# A minibinder on the surface of a sigma factor

The surface this binder covers is mostly helical and belongs to a Sigma-70 family RNA polymerase sigma factor from Chloroflexota. Helices early in the target's sequence present aromatic and aliphatic side chains among charged ones, while later helices form a hydrophobic patch bordered by arginines.

Target sequence: MMIVITLPDISTEDRLLTQARAGDQIAIMEIYESYFSPVYQYLRMRVESRQEAEDIAGDVFLKFIEAVKGRNAPRHSLRGWLFKVARTELSKHYGKSKQFTTTTLDEWLPASGNTEPEVMFLRTLHTERARHALRMLAEEQQEVLILRFGQALSLQETADIMGKSVSAVKSLQFRAVNTLRKILGEMQEGLADG

Starting binder, 79 residues: MKISPDELVYAIIKESKSKDGDPADANLLYFIAQILGADEEVLEEAKKILKENYKKFKKEIKDSVKSKKFKKFLKKLFS

Predicted starting complex, target first:
């Protein structure tokens, strides 16, 4: 698990959630400050732009405040609740989007004519190919990879969030990794040689 | 054109040092480099750079208190 954007530990999460459910505004603000980056990272791997990821992440935390004020906030697993809401808000975003960016490699061609085109081309090309490859996976495969590697969650934590057994998560992860490698190999093989 | 682990590590470093770089994009590239079998020694060096970039990113999140969504969050919190 080699991810540097991390969630608070479970004991800290449980304390903050308990305090937030009691209406502690400092705890609610600390939840925002500690969980925005992990939620943003989850969304950024799934959407095209930084602004989209920030907007959706903001909606997740607006939902959290609504849940706290309506006495409908979770008692346990704040991280699980936040990622489930993020998945829901992401679904709404794609359902309301005029058109999301396509799945073909030829749409990743960089703009021409700038002073540093080689550097911008290489950075943009690799990032866009990585996000594209992830989006070609089945929804559950994307989620298991992002939770396990993007958030460095344990198999048990991932299983709890996804509503699956640890055994099912292991199998899903194995297939997701293999499928992702295949997609990335096909993108390499599918490029015309010049 | 093939994606090599070494090219991904280079891209991680460039993304992390860019003024407009996004640490989440650098993390994505790091994750892909792992999947493609990049050398563990190279990944460890990239991880050190990502940790420094994460500290910068946390500061940028706090600076986003000027965002429209964060202002809505504050309004709901104190209403």
């Amino acid at each position: 698990m080699m991810i540097v954007i991390t969630l608070p530990d479970i004991s800290t999460e449980d304390r903050l959630l308990t305090q937030a459910r009691a209406g502690d505004q400092i705890a609610i603000m600390e939840i925002y400050e500690s969980y925005f980056s992990p939620v943003y990272q989850y969304l950024r791997m799934r959407v095209e732009s930084r602004q989209e990821a920030e907007d959706i992440a903001g909606d997740v935390f607006l939902k959290f405040i609504e849940a706290v004020k309506g006495r409908n906030a979770p008692r346990h697993s704040l991280r699980g609740w936040l990622f489930k809401v993020a998945r829901t808000e992401l679904s709404k975003h794609y359902g309301k989007s005029k058109q999301f960016t396509t799945t073909t490699l030829d749409e990743w061609l960089p703009a021409s004519g700038n002073t540093e085109p080689e550097v911008m081309f290489l950075r943009t090309l690799h990032t866009e190919r990585a996000r594209h490859a992830l989006r070609m996976l089945a929804e559950e495969q994307q989620e298991v990879l992002i939770l396990r590697f993007g958030q460095a969650l344990s198999l048990q934590e991932t299983a709890d969030i996804m509503g699956k057994s640890v055994s099912a998560v292991k199998s899903l992860q194995f297939r997701a990794v293999n499928t992702l490698r295949k997609i990335l190999g096909e993108m390499q093989e599918g490029l015309a040689d010049g | 054109m093939k994606i090599s682990p070494d090219e991904l590590v280079y891209a991680i470093i460039k993304e992390s040092k860019s003024k407009d770089g996004d640490p989440a994009d650098a993390n994505l590239l790091y994750f892909i480099a792992q999947i493609l079998g990049a050398d563990e020694e190279v990944l460890e060096e990239a991880k050190k750079i990502l940790k420094e970039n994460y500290k910068k990113f946390k500061k940028e999140i706090k600076d986003s208190v000027k965002s429209k969504k964060f202002k809505k969050f504050l309004k709901k919190l104190f209403s």

At the start, binder helix 1 lies against target R123 and H126, and helix 2 covers the patch around target L145, F149 and V177. The loop between them meets target Y40 and R44. Helices 4 and 5 extend across the face bearing target Y32, F36 and I65.

All structures and binding changes here are computed, with nothing measured in the lab. Each round is compared with the parent, the best design up to that point, and mutations always refer to the binder.

## Around the target's acidic residues

In round 1, K51R+V65K is predicted to strengthen the association relative to the parent. V65, on binder helix 4, has no consistent partner, whereas K65 rests against target Y32 and E33 and forms a salt bridge with E33. On helix 3, position 51 only grazes the target's N-terminal segment with either side chain. The new charge pair is a plausible cause, although the mutations are not tested separately. Both carry forward.

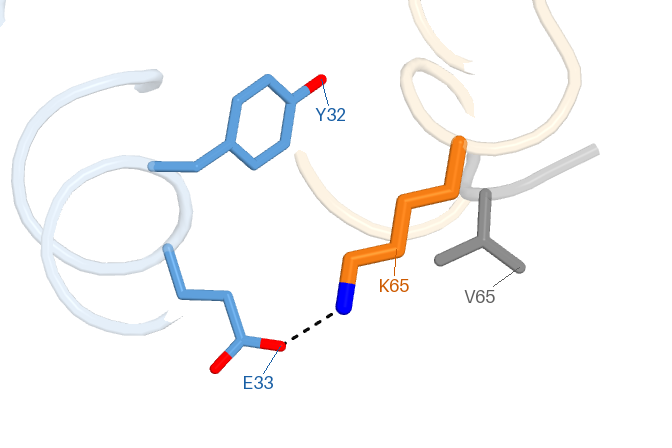
V65K beside target Y32 and E33, with the old side chain in gray, the new one in orange and target residues in blue. The close-ups each come from a single predicted structure, whose polar contacts are dashed; the text goes by what most predictions agree on, which may be fewer bonds.

The round 2 variant, K2S+K69N, is expected to bind about as tightly as the parent. Binder K69, on helix 5, lies along target D55, G58, D59 and L62, forming a salt bridge with D59. Asparagine gives up that bridge but hydrogen-bonds to target D55 and the backbone of E54. Near the binder's N-terminus, S2 loses the contacts K2 makes with target Q188. The parent stays.

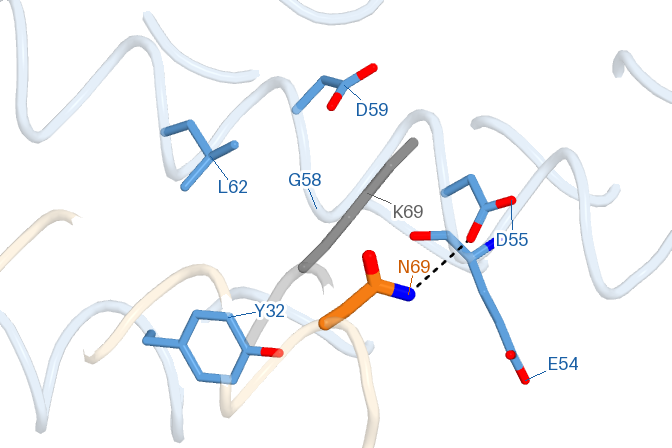
K69N among target E54, D55, G58, D59 and L62.

For K69S, in round 3, the prediction is essentially unchanged binding. Serine keeps none of the lysine's contacts, and the binder shifts, bringing its F31 and I32 against target L180 and L184. The bridge to target D59 therefore seems dispensable, or at least replaceable by contacts elsewhere. The mutation is not kept.

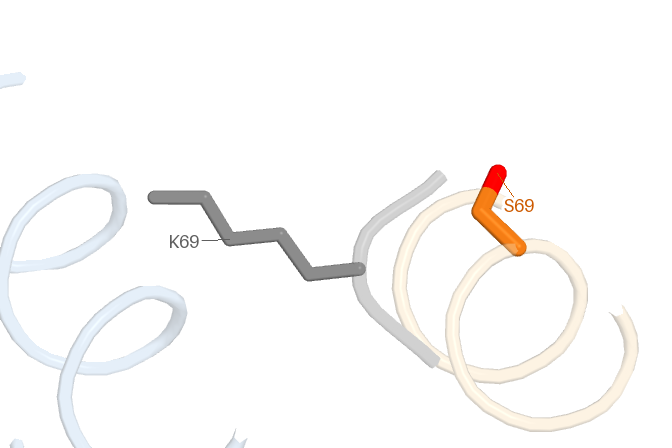
K69S, with the old binder superimposed on the new pose.

## The loop and the start of helix 2

In round 4, D20E+D22N greatly strengthens the predicted association relative to the parent. In the binder's loop, D22 contacts target Y40 and forms salt bridges with R44 and R50. Neutral N22 instead hydrogen-bonds to the side chain and backbone of target R44, while E20 loses the backbone bond D20 makes to target R50. The binder also repositions, bringing helix 1 residues E7 and L8 against the stretch from target H126 to A130.

Unlike a carboxylate, an amide can donate hydrogen bonds, which may let the loop settle in a way that suits the wider interface. Neither mutation can be credited alone, and both enter the parent.

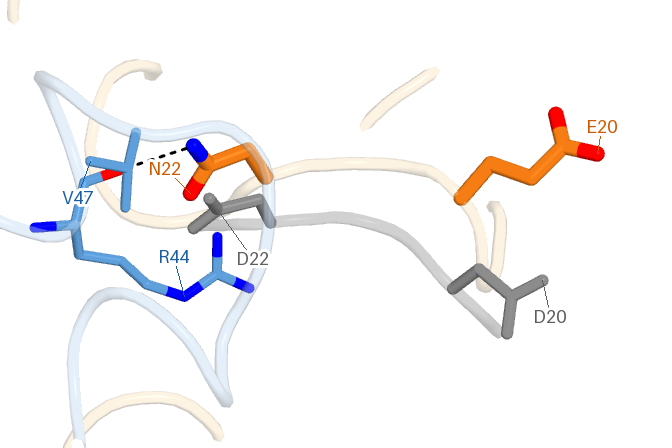
D20E+D22N near target R44 and V47, with the old binder overlaid on the new pose.

The D25E variant of round 5 is predicted to bind more tightly than the parent. At this helix 2 position, both acids touch target M45 and form a salt bridge with R131, but glutamate also packs against that arginine. Its extra methylene probably gives a more comfortable reach while preserving the charge. Nearby, binder N22 now bonds to the backbone of target Q41. D25E is retained.

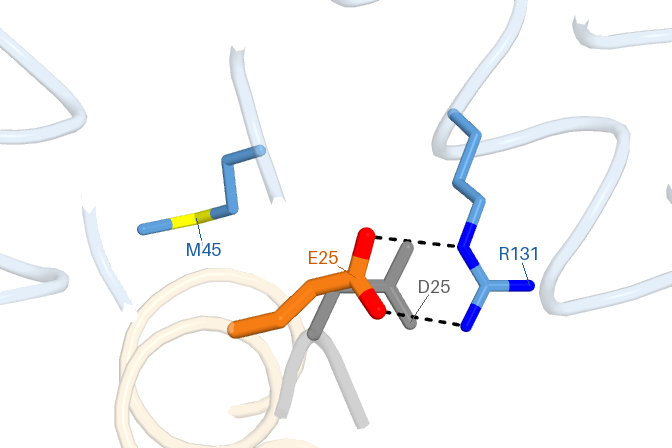
D25E with target M45 and R131.

## Side chains along helices 5 and 2

For K69F, in round 6, predicted binding is weaker than the parent's. The ring lies against target Y32, G58 and L62, without lysine's polar bonds to D55 and D59. Since asparagine and serine lose the D59 bridge at no evident cost in an earlier parent, the likelier problem is a bulky nonpolar group beside acidic residues. The binder keeps K69.

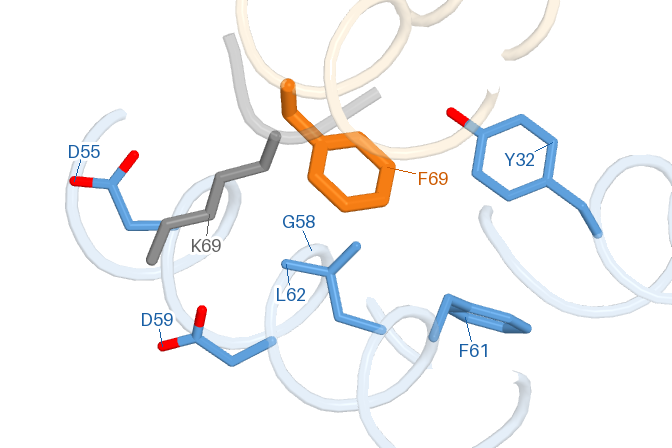
K69F surrounded by target Y32, D55, G58, D59 and L62.

Round 7's variant, L28A+R51L, is expected to bind far less tightly than the parent. Binder L28, on helix 2, nestles among target L134, L145, I146 and F149, while alanine only skims the edge of this patch. Binder L51 touches target I3 and V4 but loses arginine's hydrogen bond to the I3 backbone. An underfilled hydrophobic site is a reasonable explanation, though the lost bond may contribute. Both mutations are dropped.

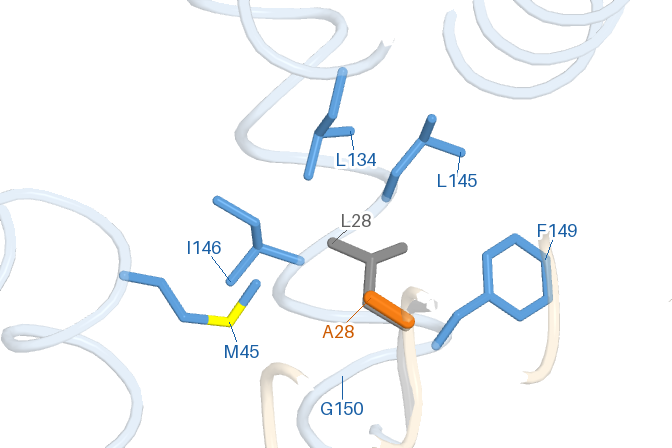
L28A facing target L134, L145, I146 and F149.

In round 8, N27F weakens the modelled association relative to the parent. Binder N27, also on helix 2, hydrogen-bonds to the backbones of target I3, V4 and G150, linking segments far apart in sequence. Phenylalanine still touches target I3 and G150 but cannot make those bonds, suggesting that this spot needs a polar partner. N27 stays.

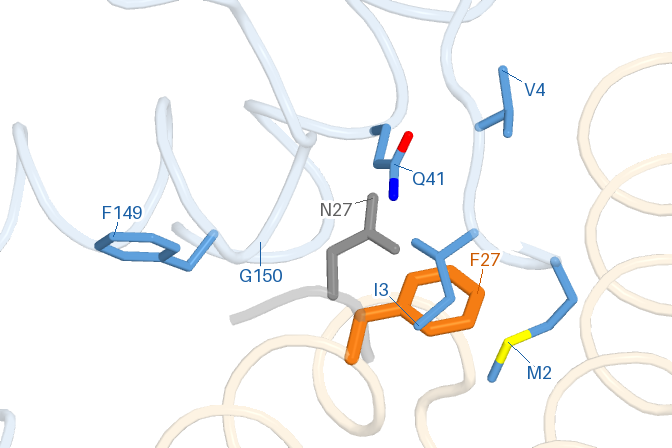
N27F near target I3, V4 and G150.

## Contacts from helices 1, 4 and 2

For L8F+K65A, in round 9, the prediction is much weaker binding than the parent's. On binder helix 1, F8 meets the same target residues as leucine: H126, T127 and A130. On helix 4, A65 makes a backbone hydrogen bond to target Y32 but loses lysine's packing and its salt bridge to E33. That loss fits round 1, although crowding by the larger ring could also matter. Neither mutation is kept.

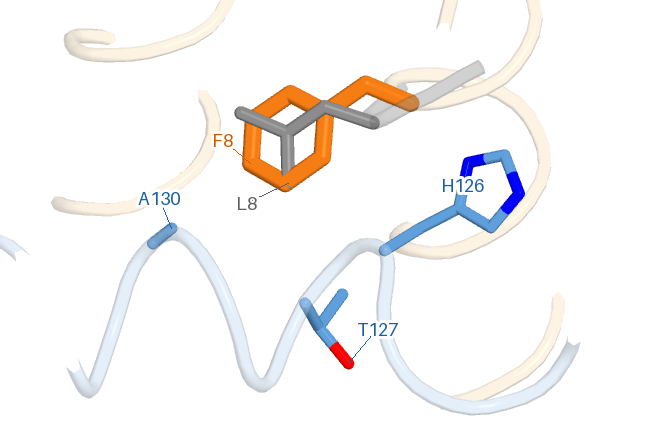
L8F against target H126, T127 and A130.

The E60K variant of round 10 is computed to bind about as tightly as the parent. Binder E60, on helix 4, hydrogen-bonds to target S37 and Q41 and leans on Y40, whereas lysine finds no lasting contact. Those bonds may be worth little overall, as is common when water can replace a polar partner. The parent is unchanged.

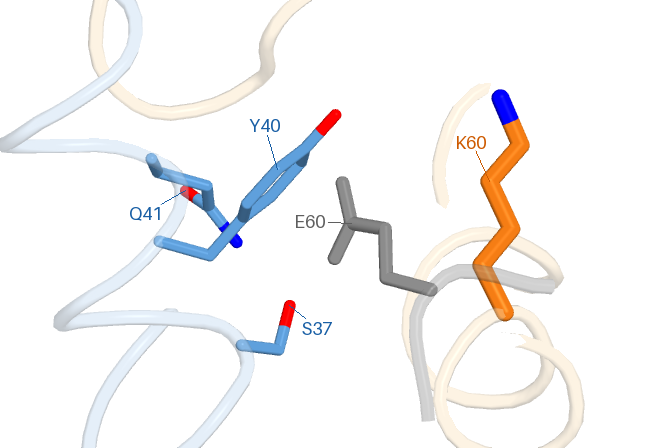
E60K beside target S37, Y40 and Q41.

In round 11, A11L is predicted to weaken the association relative to the parent. Binder A11 fits against target R123 and T127, but leucine touches only T127, and nearby binder L8 loses target H126. Helix 1 may sit too close to the target here to accept a larger side chain. Alanine remains.

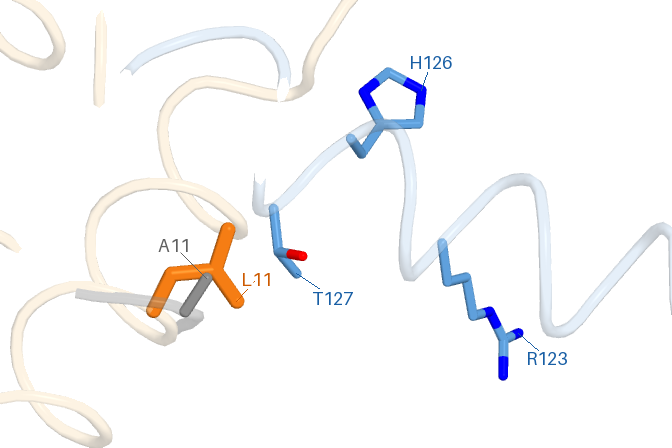
A11L with target R123, H126 and T127.

Round 12's variant, I12R+F31Y, is expected to bind much less tightly than the parent. Binder I12 hardly reaches target T127, while arginine contacts T127 and A130 and brings its positive charge close to target R131. On helix 2, binder F31 touches target F149 and V177, but tyrosine keeps only F149, and the binder as a whole shifts. Charge repulsion, a hydroxyl in nonpolar surroundings, or both could be responsible. The pair is discarded.

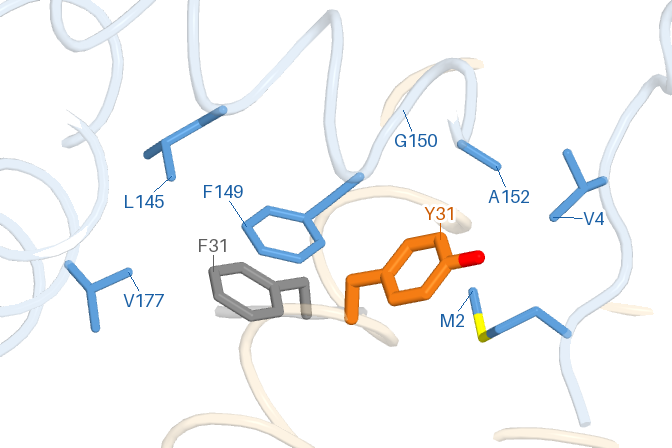
F31Y among target L145, F149, G150 and V177.

## Helix 5, the loop and the chain ends

For F73W, in round 13, computed binding is weaker than the parent's. Binder F73, on helix 5, sits among target I28, Y32, F61 and I65. Tryptophan retains only I65 from that group and picks up L62, so the larger ring appears not to fit the same recess. F73 is kept.

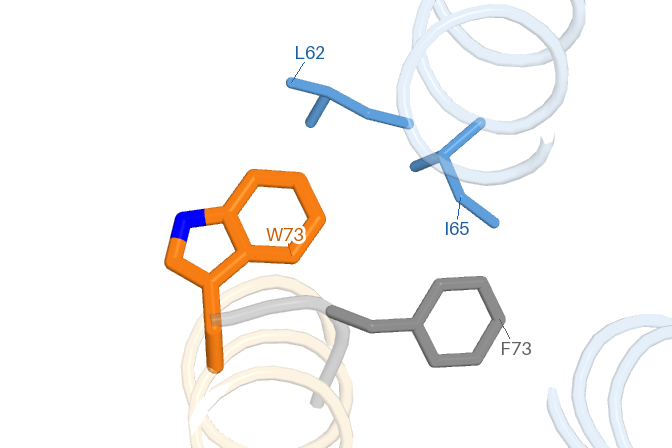
F73W by target L62 and I65, with the old binder superimposed on the new pose.

In round 14, N22D+D63H sharply weakens the predicted association relative to the parent. Binder D22 gives up the hydrogen bond to the target Q41 backbone and regains its contacts with Y40, R44 and R50. On helix 4, binder D63 only brushes target E54, and histidine has no stable partner. Together with round 4, this suggests that aspartate's salt bridges accompany a less favorable arrangement, although D63H may share the cost. The parent stands.

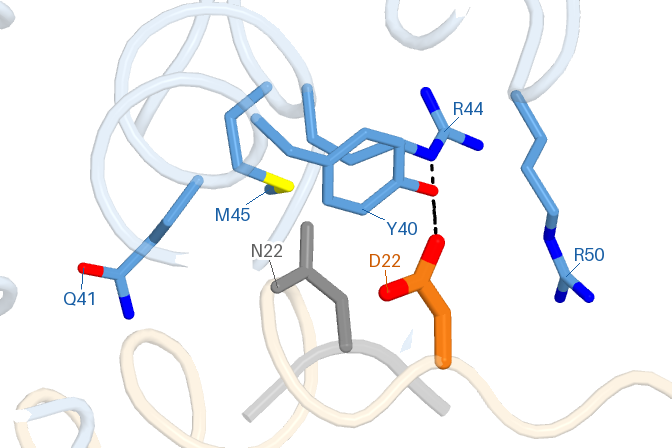
N22D with target Y40, Q41, R44 and R50.

The I3V+N22D variant of round 15 is predicted to bind far less tightly than the parent. Near the N-terminus, binder I3 contacts target H126, R129 and L184 and shares a backbone hydrogen bond with L184. Valine keeps only R129 of these, and its backbone bonds to target Q188 instead. Binder D22 again loses the bond to target Q41, this time without forming salt bridges. The repeated result points toward the amide at position 22, but I3V brings losses of its own. Neither carries forward.

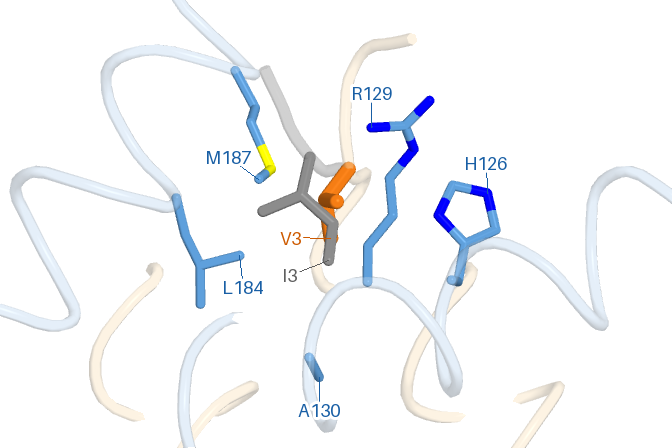
I3V near target H126, R129 and L184.

For S79W, in round 16, the prediction is weaker binding than the parent's. The backbone of the binder's C-terminal serine hydrogen-bonds to target K69, whereas tryptophan loses that bond and scarcely reaches target Q25. Contacts also disappear at the binder's N-terminus, so the local change may not be the whole explanation. S79 stays.

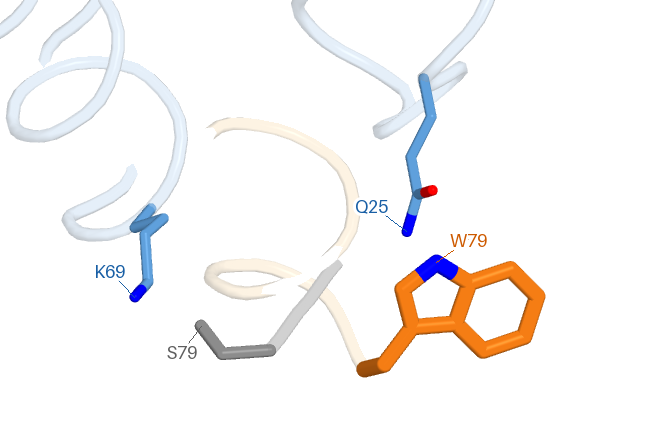
S79W with target Q25 and K69.

## The whole interface

The best design in the series is the round 5 variant, which carries D20E+D22N+D25E+K51R+V65K. It is predicted to bind far better than the start, and its interface is modelled with confidence.

Its sequence: MKISPDELVYAIIKESKSKEGNPAEANLLYFIAQILGADEEVLEEAKKILRENYKKFKKEIKDSKKSKKFKKFLKKLFS

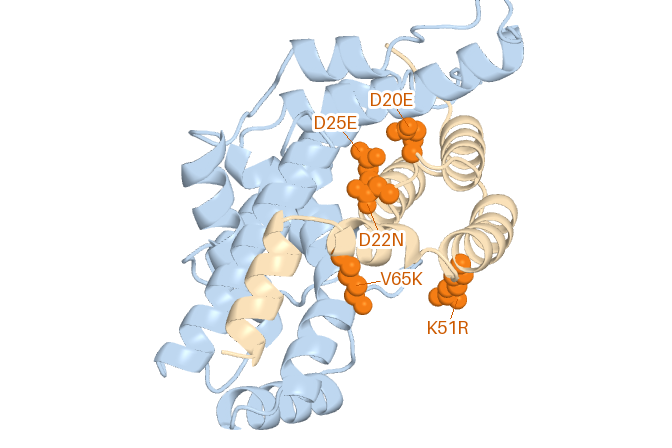
The complete complex, with the target in pale blue, the binder in pale orange and side chains that differ from the start as orange spheres.

The predictions favor a binder that covers the target's two hydrophobic patches with closely fitting side chains: leucine at 28 and phenylalanine at 31 near target F149, and phenylalanine at 73 near target Y32 and F61. Along the target helix bearing H126 and T127, they favor isoleucine at 3, leucine at 8 and a small alanine at 11. Of these positions, only 11 and 73 are tested alone.

Among polar contacts, single mutations support a glutamate at binder position 25 reaching target R131 and an asparagine at 27 bonding to the target backbone. Paired mutations suggest a neutral amide at 22, a lysine at 65 opposite target E33 and, more tentatively, an arginine at 51. Binder position 60 tolerates a charge reversal, and 69 accepts smaller polar residues.

The predictions argue against extra bulk at binder positions 11, 73 and 79, and against phenylalanine at 27 or 69. With the caution due to paired changes, they also disfavor shrinking 28, adding a hydroxyl at 31, restoring aspartate at 22 or placing a positive charge at 12 beside target R131.